# Designing a minibinder for a Spirochaetales pyrophosphokinase

The target is 2-amino-4-hydroxy-6-hydroxymethyldihydropteridine pyrophosphokinase from Spirochaetales.

Target sequence: MGERVDKIPRRKIASGTALVNLREKSGEEKMAEREGYEVILGLGSNQGFSREILFKAVQELGVLLKDLRMSRIYLTKPRHLVEQPMYYNCAVVGFYQGSPEELLTSIQKIEERYGRDRSKEQRWGARRLDIDILIMGNLIINDGPRLQIPHPRLLERKFALLPLLELCPLCQDPRTGIPLWQIYEQLPDQGIYYTDMEYYNQPSWKNQK

Starting binder: METLNLLGVEITASEIIMIALPGEPVPLPLNDEESAVVYVKRVGDDIFEVTVVKVEAGDYTQEEQEELVEEAIEEEEQ

Predicted structure:
């Protein structure tokens, strides 16, 4: 009794509320201004040197895609135990002037170059890089397990949606027109993709360029 | 609009969307002496209601953050 800080601290300095209208141009309008397609790719890595592997992959993608932008890297924790490796996830957006099949082929080559551990320094364990086509303009492609656009599991995965929404917050599902942020809100928790501790300690989320 | 400035707290359009996704107030440190509690509620297709409460720096529980936001909203309705 007594030494607790038990007065509810009303340390308020000021408060306010505003209504904000966030109308942005769609991906279709951006594509009309440029040749080719606006592409959003998801990247993941779950082995040692994951940040380095992701940055190397993004550098290669910058040669492939015009005007490339990269999301922050998010850490995806296993839901139950630490027995599984933690995943590092990010997304990129850019413009690609080829076919979806050519893009897939190029992505697969990058996965082989930057996700393999075949050098002397890479013999210590498997390193994996996954690059997925999440969205490519308004294309809807279902070519069996070889190629599906939008990515068949996009709407189920917060670890793909969160970095995508950082880059393209008003992006819609091309099949339904439903904003992806609505899909994200309806999904159950999947291992906490808020980097609250990083958020407090990283100024870039507030002034991202 | 690229950035909302409310009470000297700058919040980008992307941050408004990302804060709205959890549906809970989010603490935002500003400096050693001040922080903010920010709550974003979607109220229309592209329309968001952003509430900012500036507070002395410190650790606030989720319940305390919710109370701060509720009080701020009630003050504006009056």
């Amino acid at each position: 009794m007594g030494e607790r800080v038990d007065k509810i601290p009303r340390r308020k300095i000021a408060s306010g509320t505003a209504l904000v209208n966030l109308r942005e141009k769609s991906g279709e309008e951006k594509m009309a201004e440029r040749e080719g397609y606006e592409v959003i790719l998801g990247l993941g890595s779950n082995q040692g040197f994951s940040r380095e592997i992701l940055f190397k992959a993004v550098q290669e993608l910058g040669v492939l895609l015009k005007d490339l932008r990269m999301s922050r890297i998010y850490l995806t924790k296993p839901r139950h135990l630490v027995e599984q490796p933690m995943y590092y996830n990010c997304a990129v957006v850019g413009f690609y002037q080829g076919s979806p099949e050519e893009l897939l082929t190029s992505i697969q080559k990058i996965e082989e170059r930057y996700g393999r551990d075949r050098s002397k320094e890479q013999r210590w364990g498997a390193r994996r890089l996954d690059i997925d086509i999440l969205i490519m303009g308004n294309l809807i492609i279902n070519d069996g397990p070889r190629l599906q656009i939008p990515h068949p599991r996009l709407l189920e995965r917060k670890f793909a949606l969160l970095p995508l929404l950082e880059l393209c917050p008003l992006c819609q599902d091309p099949r339904t027109g439903i904003p992806l942020w609505q899909i994200y809100e309806q999904l159950p928790d999947q291992g906490i993709y808020y980097t609250d501790m990083e958020y407090y300690n990283q100024p870039s989320w507030k002034n991202q360029k | 609009m690229e950035t909302l400035n409310l009470l000297g707290v700058e919040i980008t359009a992307s941050e408004i969307i990302m804060i709205a996704l959890p549906g809970e107030p989010v603490p935002l440190p500003l400096n050693d002496e001040e922080s903010a509690v920010v709550y974003v509620k979607r109220v229309g297709d592209d329309i968001f209601e952003v509430t900012v409460v500036k507070v002395e720096a410190g650790d606030y529980t989720q319940e305390e953050q919710e109370e701060l936001v509720e009080e701020a909203i009630e003050e504006e309705e009056q």

All structures and binding effects described here are computed predictions, not experimental measurements.

## 1. P22F and R42Y

What do two aromatics, P22F in the binder's first helix and R42Y in its fourth strand, accomplish?

The mutant is about level by the score, so the start remains the working design. Phe22 rests against target Tyr200, where proline only grazed Tyr194, and Tyr42 inherits arginine's contact with target Trp181. The added packing brings no predicted advantage.

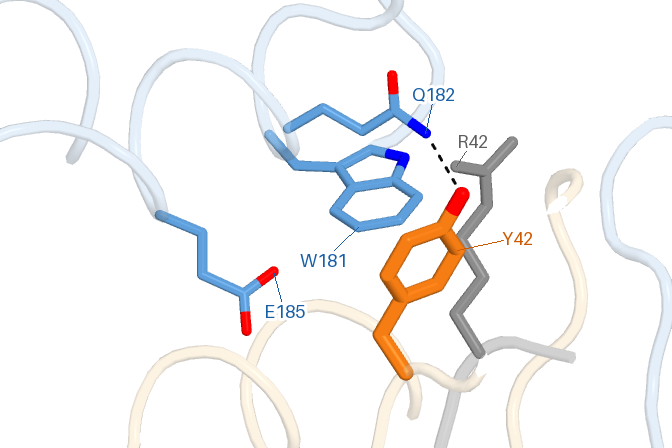
R42Y near target Trp181, Gln182 and Glu185, with the old side chain gray, the new one orange and target residues blue. Throughout, dashed lines are the polar contacts of just the one model drawn; a bond that most other predictions lack is treated as absent in the text.

## 2. L7A and K54Y

How does the binder fare with L7A in a loop and K54Y in its fifth strand?

It is inferior by the score, with no reliable placement on the target. Leu7 covered target Ala14 and Ser15, while Lys54 paired through its backbone with target Ile13 and Ala14. Alanine may be too small to provide that cover, though either mutation could be responsible.

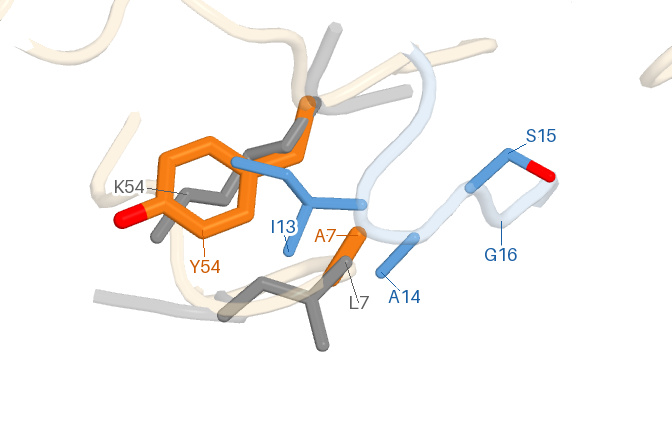
K54Y and L7A beside target Ile13, Ala14, Ser15 and Gly16.

## 3. P22F and E71Y

What if P22F comes with E71Y, in the binder's second helix?

This pair is inferior by the score, and its pose is uncertain. Glu71 had no lasting target contact to lose. Since P22F was tolerated in mutant 1, suspicion leans toward E71Y, but the contacts offer no explanation.

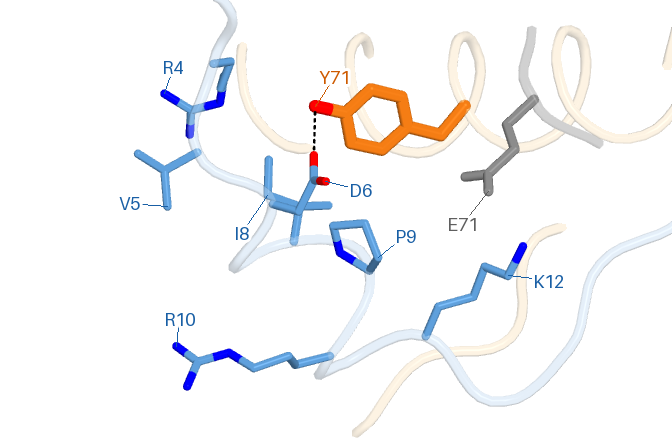
E71Y with target Arg4, Val5, Ile8 and Arg10.

## 4. E15D and P22L

What follows from E15D and P22L, both in the first helix?

The mutant is superior by the score and becomes the working design. Glu15 only brushed target Trp205, whereas the shorter Asp15 forms a salt bridge with target Arg72. Binder Met18 also reaches Arg72, and binder Leu21 gains target Leu162 and Leu165. The new Leu22, like proline, hardly meets the target, but may suit a helix better. Neither mutation can be credited alone.

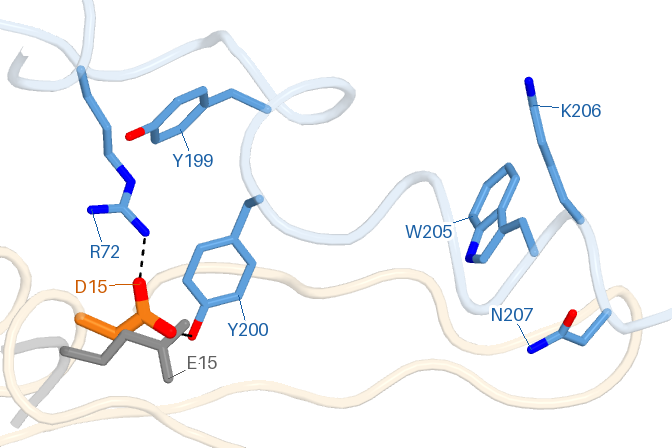
E15D near target Arg72, Tyr200 and Trp205.

## 5. E2K and P27I

How do E2K, in the binder's opening loop, and P27I, in its third strand, compare?

By the score they are superior, and both are carried forward. Glu2 skimmed target Lys25, but Lys2 lies against it and hydrogen bonds to its backbone. Ile27 stays at the fringe of target Met197. The gain could reflect the new bond or isoleucine's preference for strands.

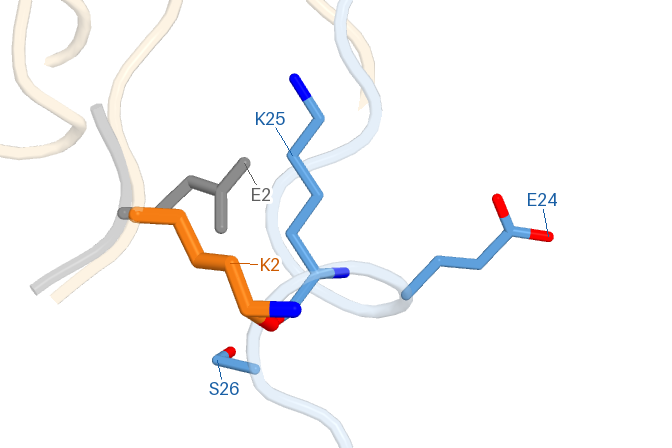
E2K beside target Glu24, Lys25 and Ser26.

## 6. S14T

Does one added methyl group, S14T in the first helix, matter?

The mutant is far inferior by the score and has no dependable pose. Ser14 hydrogen bonded to target Arg72 and Glu166. Threonine keeps the hydroxyl, but its branch probably crowds this polar site or strains the helix.

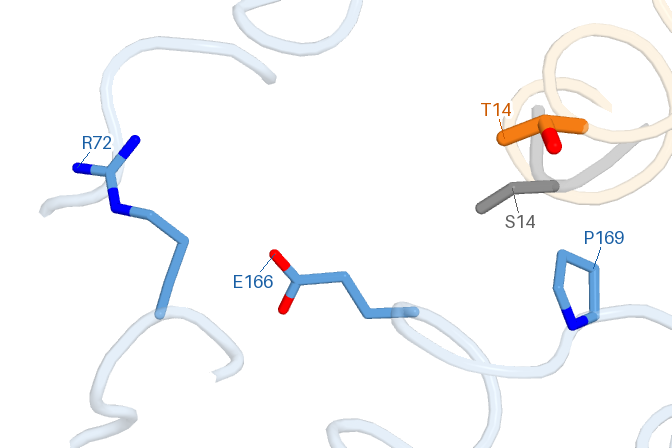
S14T with target Arg72, Glu166 and Pro169.

## 7. I17F

What does I17F do in the same helix?

It proves inferior by the score. Ile17 touched target Leu22 and Pro169, and Phe17 keeps only Pro169. Hydrogen bonds from binder Ser14 to target Arg72 and binder Asp15 to target Tyr200 also vanish, suggesting that the rigid ring seats the helix less well.

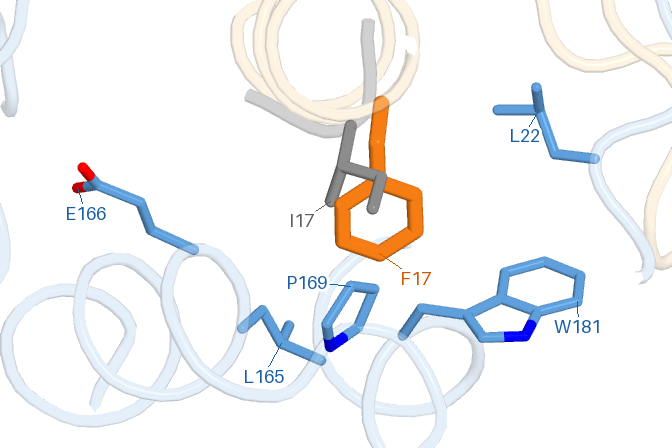
I17F among target Leu22, Pro169 and Trp181.

## 8. K2N and S14Y

Where do K2N and S14Y together leave the binder?

They leave it far inferior by the score. Asn2 lets go of target Lys25, and Tyr14 trades serine's hydrogen bonds for packing against target Glu166 and Trp205. The binder moves, and its Asp15 and Met18 lose target Arg72. As with threonine, excess bulk at position 14 is a likely cause, though K2N may contribute.

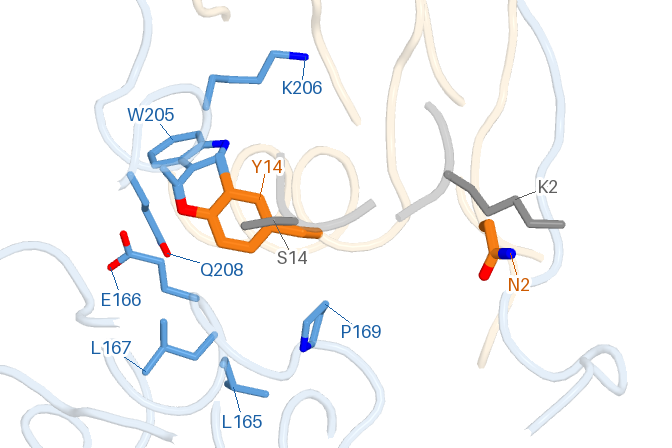
S14Y and K2N, with target Glu166, Pro169 and Trp205.

## 9. V53E and E75W

What comes of V53E in the fifth strand with E75W in the second helix?

The result is inferior by the score. Glu53 takes over Glu75's salt bridge to target Lys12, giving up valine's packing against Lys12 and Ser15, while Trp75 finds no stable partner. The pose changes, and binder Glu76 leaves target Thr17. Relocating the charge apparently does not cover these losses.

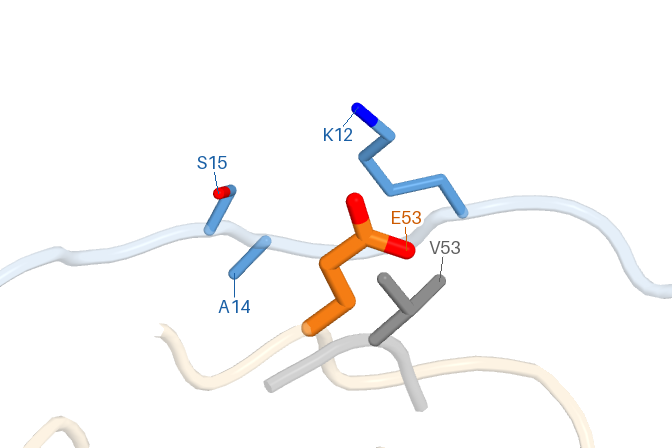
V53E beside target Lys12, Ala14 and Ser15.

## 10. E49F

How does the fifth strand respond to E49F?

The score is essentially unchanged, and the mutation is not kept. Both side chains lie across target Thr17 and Leu19, and binder Ile47 now meets Leu19 too. This spot seems to require neither a charge nor a ring.

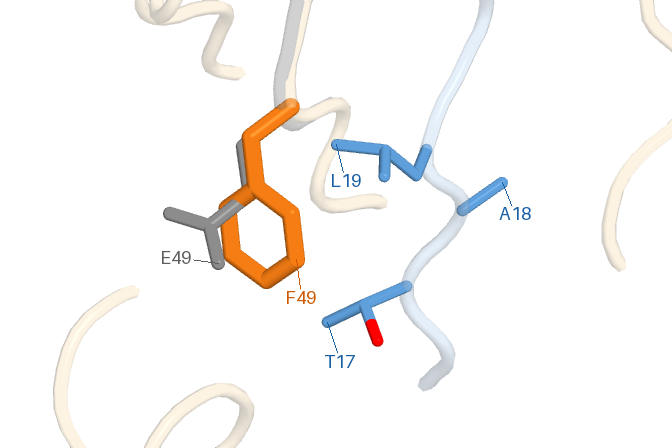
E49F with target Thr17, Ala18 and Leu19.

## 11. V55I and E75W

What happens when E75W accompanies V55I, in the fifth strand?

By the score, this mutant is far inferior. Ile55, like valine, only grazes target Arg11, Lys12 and Ile13. Trp75 leans on Lys12 but cannot pair with its charge. Losing that salt bridge is a plausible cost, although an effect of V55I cannot be excluded.

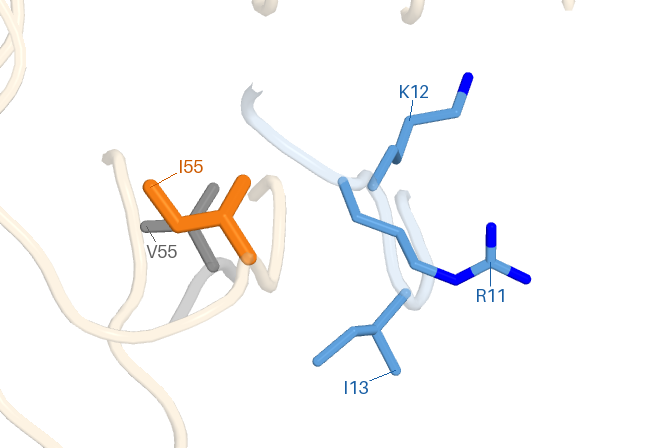
V55I near target Arg11, Lys12 and Ile13.

## 12. D15Q and P29K

What is the effect of D15Q in the first helix with P29K in the third strand?

The pair is far inferior by the score, and no trustworthy pose emerges. Asp15 engaged target Arg72 and Tyr200, while Pro29 rested on target Met197. Neutral glutamine cannot form the salt bridge to Arg72, which may explain much of the drop, but replacing the proline could also matter.

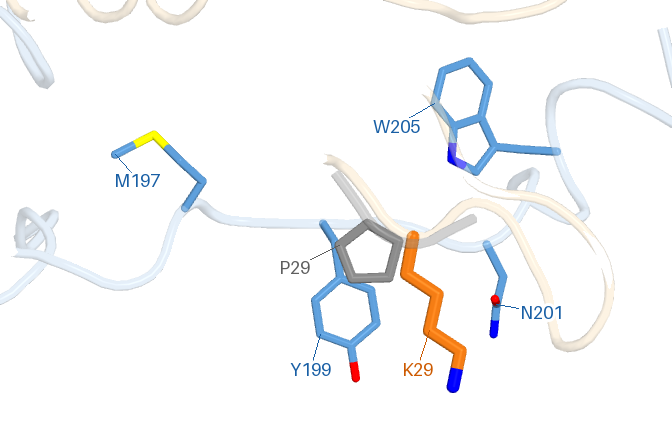
P29K with target Met197, Tyr199, Asn201 and Trp205.

## 13. L21V

How does a smaller hydrophobic residue, through L21V, serve the first helix?

Valine is far inferior by the score. Leu21 reached target Leu162, Leu165 and Tyr184, but Val21 retains only Tyr184, without the backbone hydrogen bond. The binder shifts, breaking the links from its Ser14 and Asp15 to target Arg72. Leucine's reach appears to hold the helix in position.

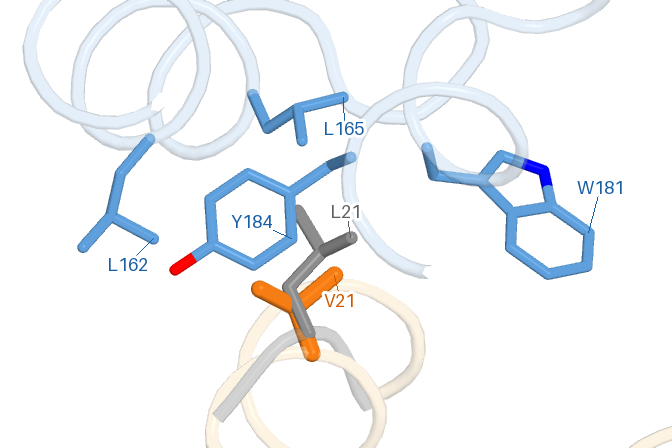
L21V among target Leu162, Leu165, Trp181 and Tyr184.

## 14. E67D and E74G

Do E67D and E74G in the second helix make a difference?

They are inferior by the score. Neither position holds a consistent target contact before or after, though binder Asp15 loses its hydrogen bond to target Tyr200. The cost may be indirect, since aspartate and glycine favor helices less than glutamate does.

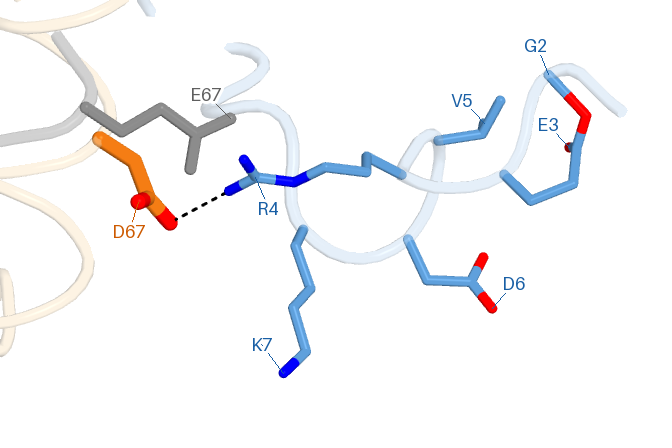
E67D with target Glu3, Arg4, Val5 and Lys7.

## 15. D46M

What does D46M do in the loop before the fifth strand?

The mutant is far superior by the score and becomes the working design. Met46 gives up aspartate's salt bridge to target Arg23 but keeps the packing there and the backbone bond to target Leu22. Its flexible, nonpolar side chain now reaches target Leu22, Pro169 and Leu170, while binder Ile17 gains target Glu166 and Trp181. Covering this hydrophobic patch seems to outweigh the charge pair.

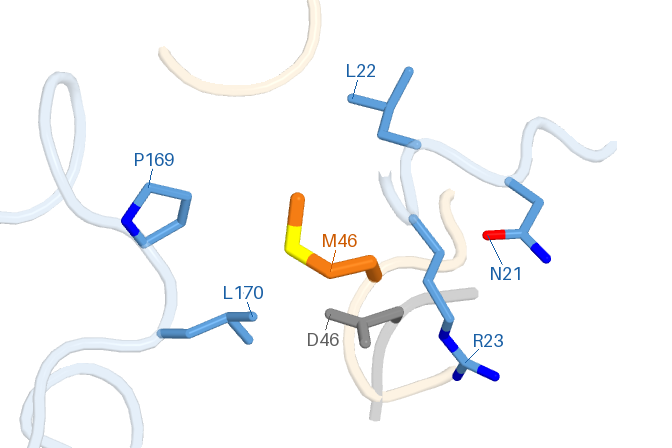
D46M among target Leu22, Arg23, Pro169 and Leu170.

## 16. M46D and E76D

How does the reversal M46D fare alongside E76D, in the second helix?

The combination is far inferior by the score. Asp46 recovers the salt bridge to target Arg23 but abandons the hydrophobic patch, while Asp76 swaps packing for hydrogen bonds to target Thr17. Given mutant 15, losing methionine is probably the main cost.

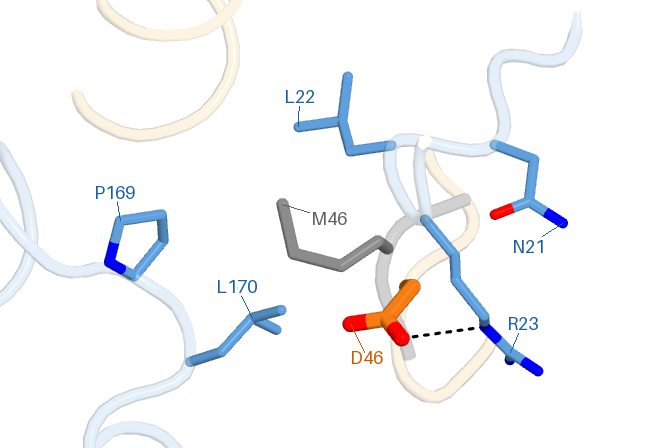
M46D beside target Leu22, Arg23, Pro169 and Leu170.

## 17. V55Q

What about V55Q alone in the fifth strand?

Glutamine is inferior by the score. Both residues make only glancing contact with target Arg11, Lys12 and Ile13, so the contacts do not explain the result. Valine may simply support the strand better.

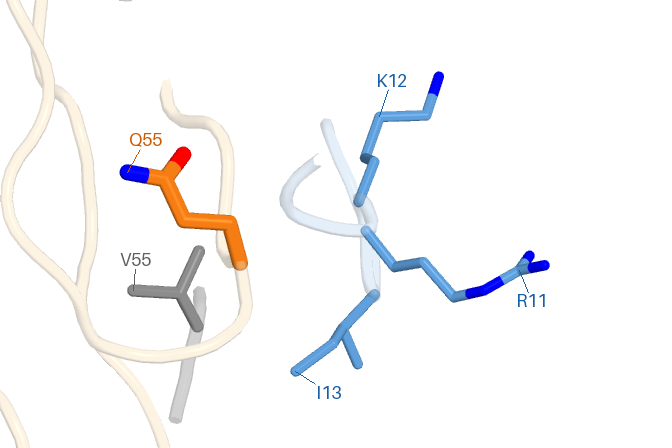
V55Q with target Arg11, Lys12 and Ile13.

## 18. L4K and I47V

What results from L4K in the first strand and I47V in the fifth?

By the score, the mutant is inferior. Lys4 preserves the contact with target Val20, and Val47 settles against target Asn21, which isoleucine only brushed, but binder Leu6 loses target Thr17. A charge beside nonpolar Val20 may be unfavorable, though the two effects cannot be separated.

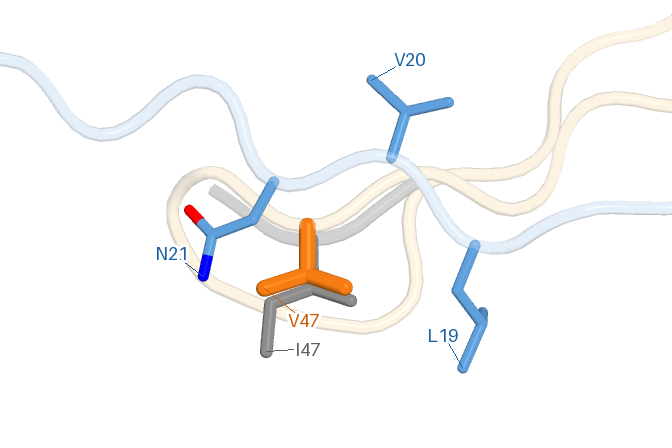
I47V near target Leu19, Val20 and Asn21.

## What the target wants

The best design is mutant 15, which carries E2K, E15D, P22L, P27I and D46M and is far superior to the start by the score.

Final binder: MKTLNLLGVEITASDIIMIALLGEPVILPLNDEESAVVYVKRVGDMIFEVTVVKVEAGDYTQEEQEELVEEAIEEEEQ

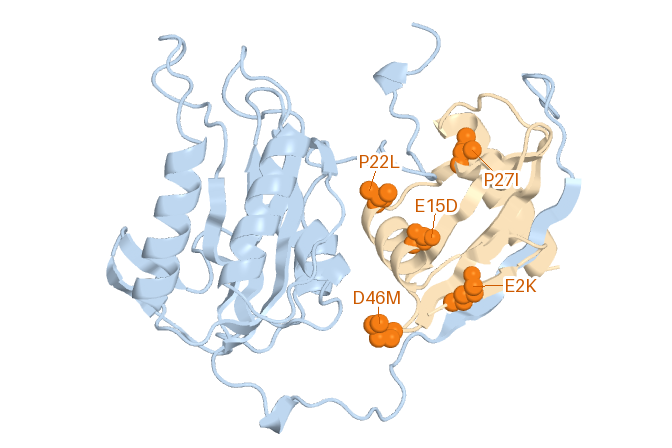
The final complex, with the target pale blue, the binder pale orange and side chains that differ from the start as orange spheres.

The predictions favor a binder whose residues 46 to 56 pair, backbone to backbone, along the target stretch from Arg11 to Leu22. Methionine at binder position 46, reaching target Pro169 and Leu170, gives the clearest single gain. Paired mutations more tentatively support keeping nonpolar Leu4, Leu7 and Val53 on the binder, and Glu75 opposite target Lys12. Binder position 49 accepts glutamate or phenylalanine, while 55 does best with valine among the residues tried.

In the binder's first helix, the predictions favor small, polar Ser14 and acidic Asp15 at target Arg72, aliphatic Ile17 against target Leu22 and Trp181, and Leu21 extending to target Leu162 and Leu165. They disfavor extra bulk at 14 or 17, a shorter side chain at 21 and, less certainly, removing the charge at 15 or 75 or putting poor helix formers in the second helix.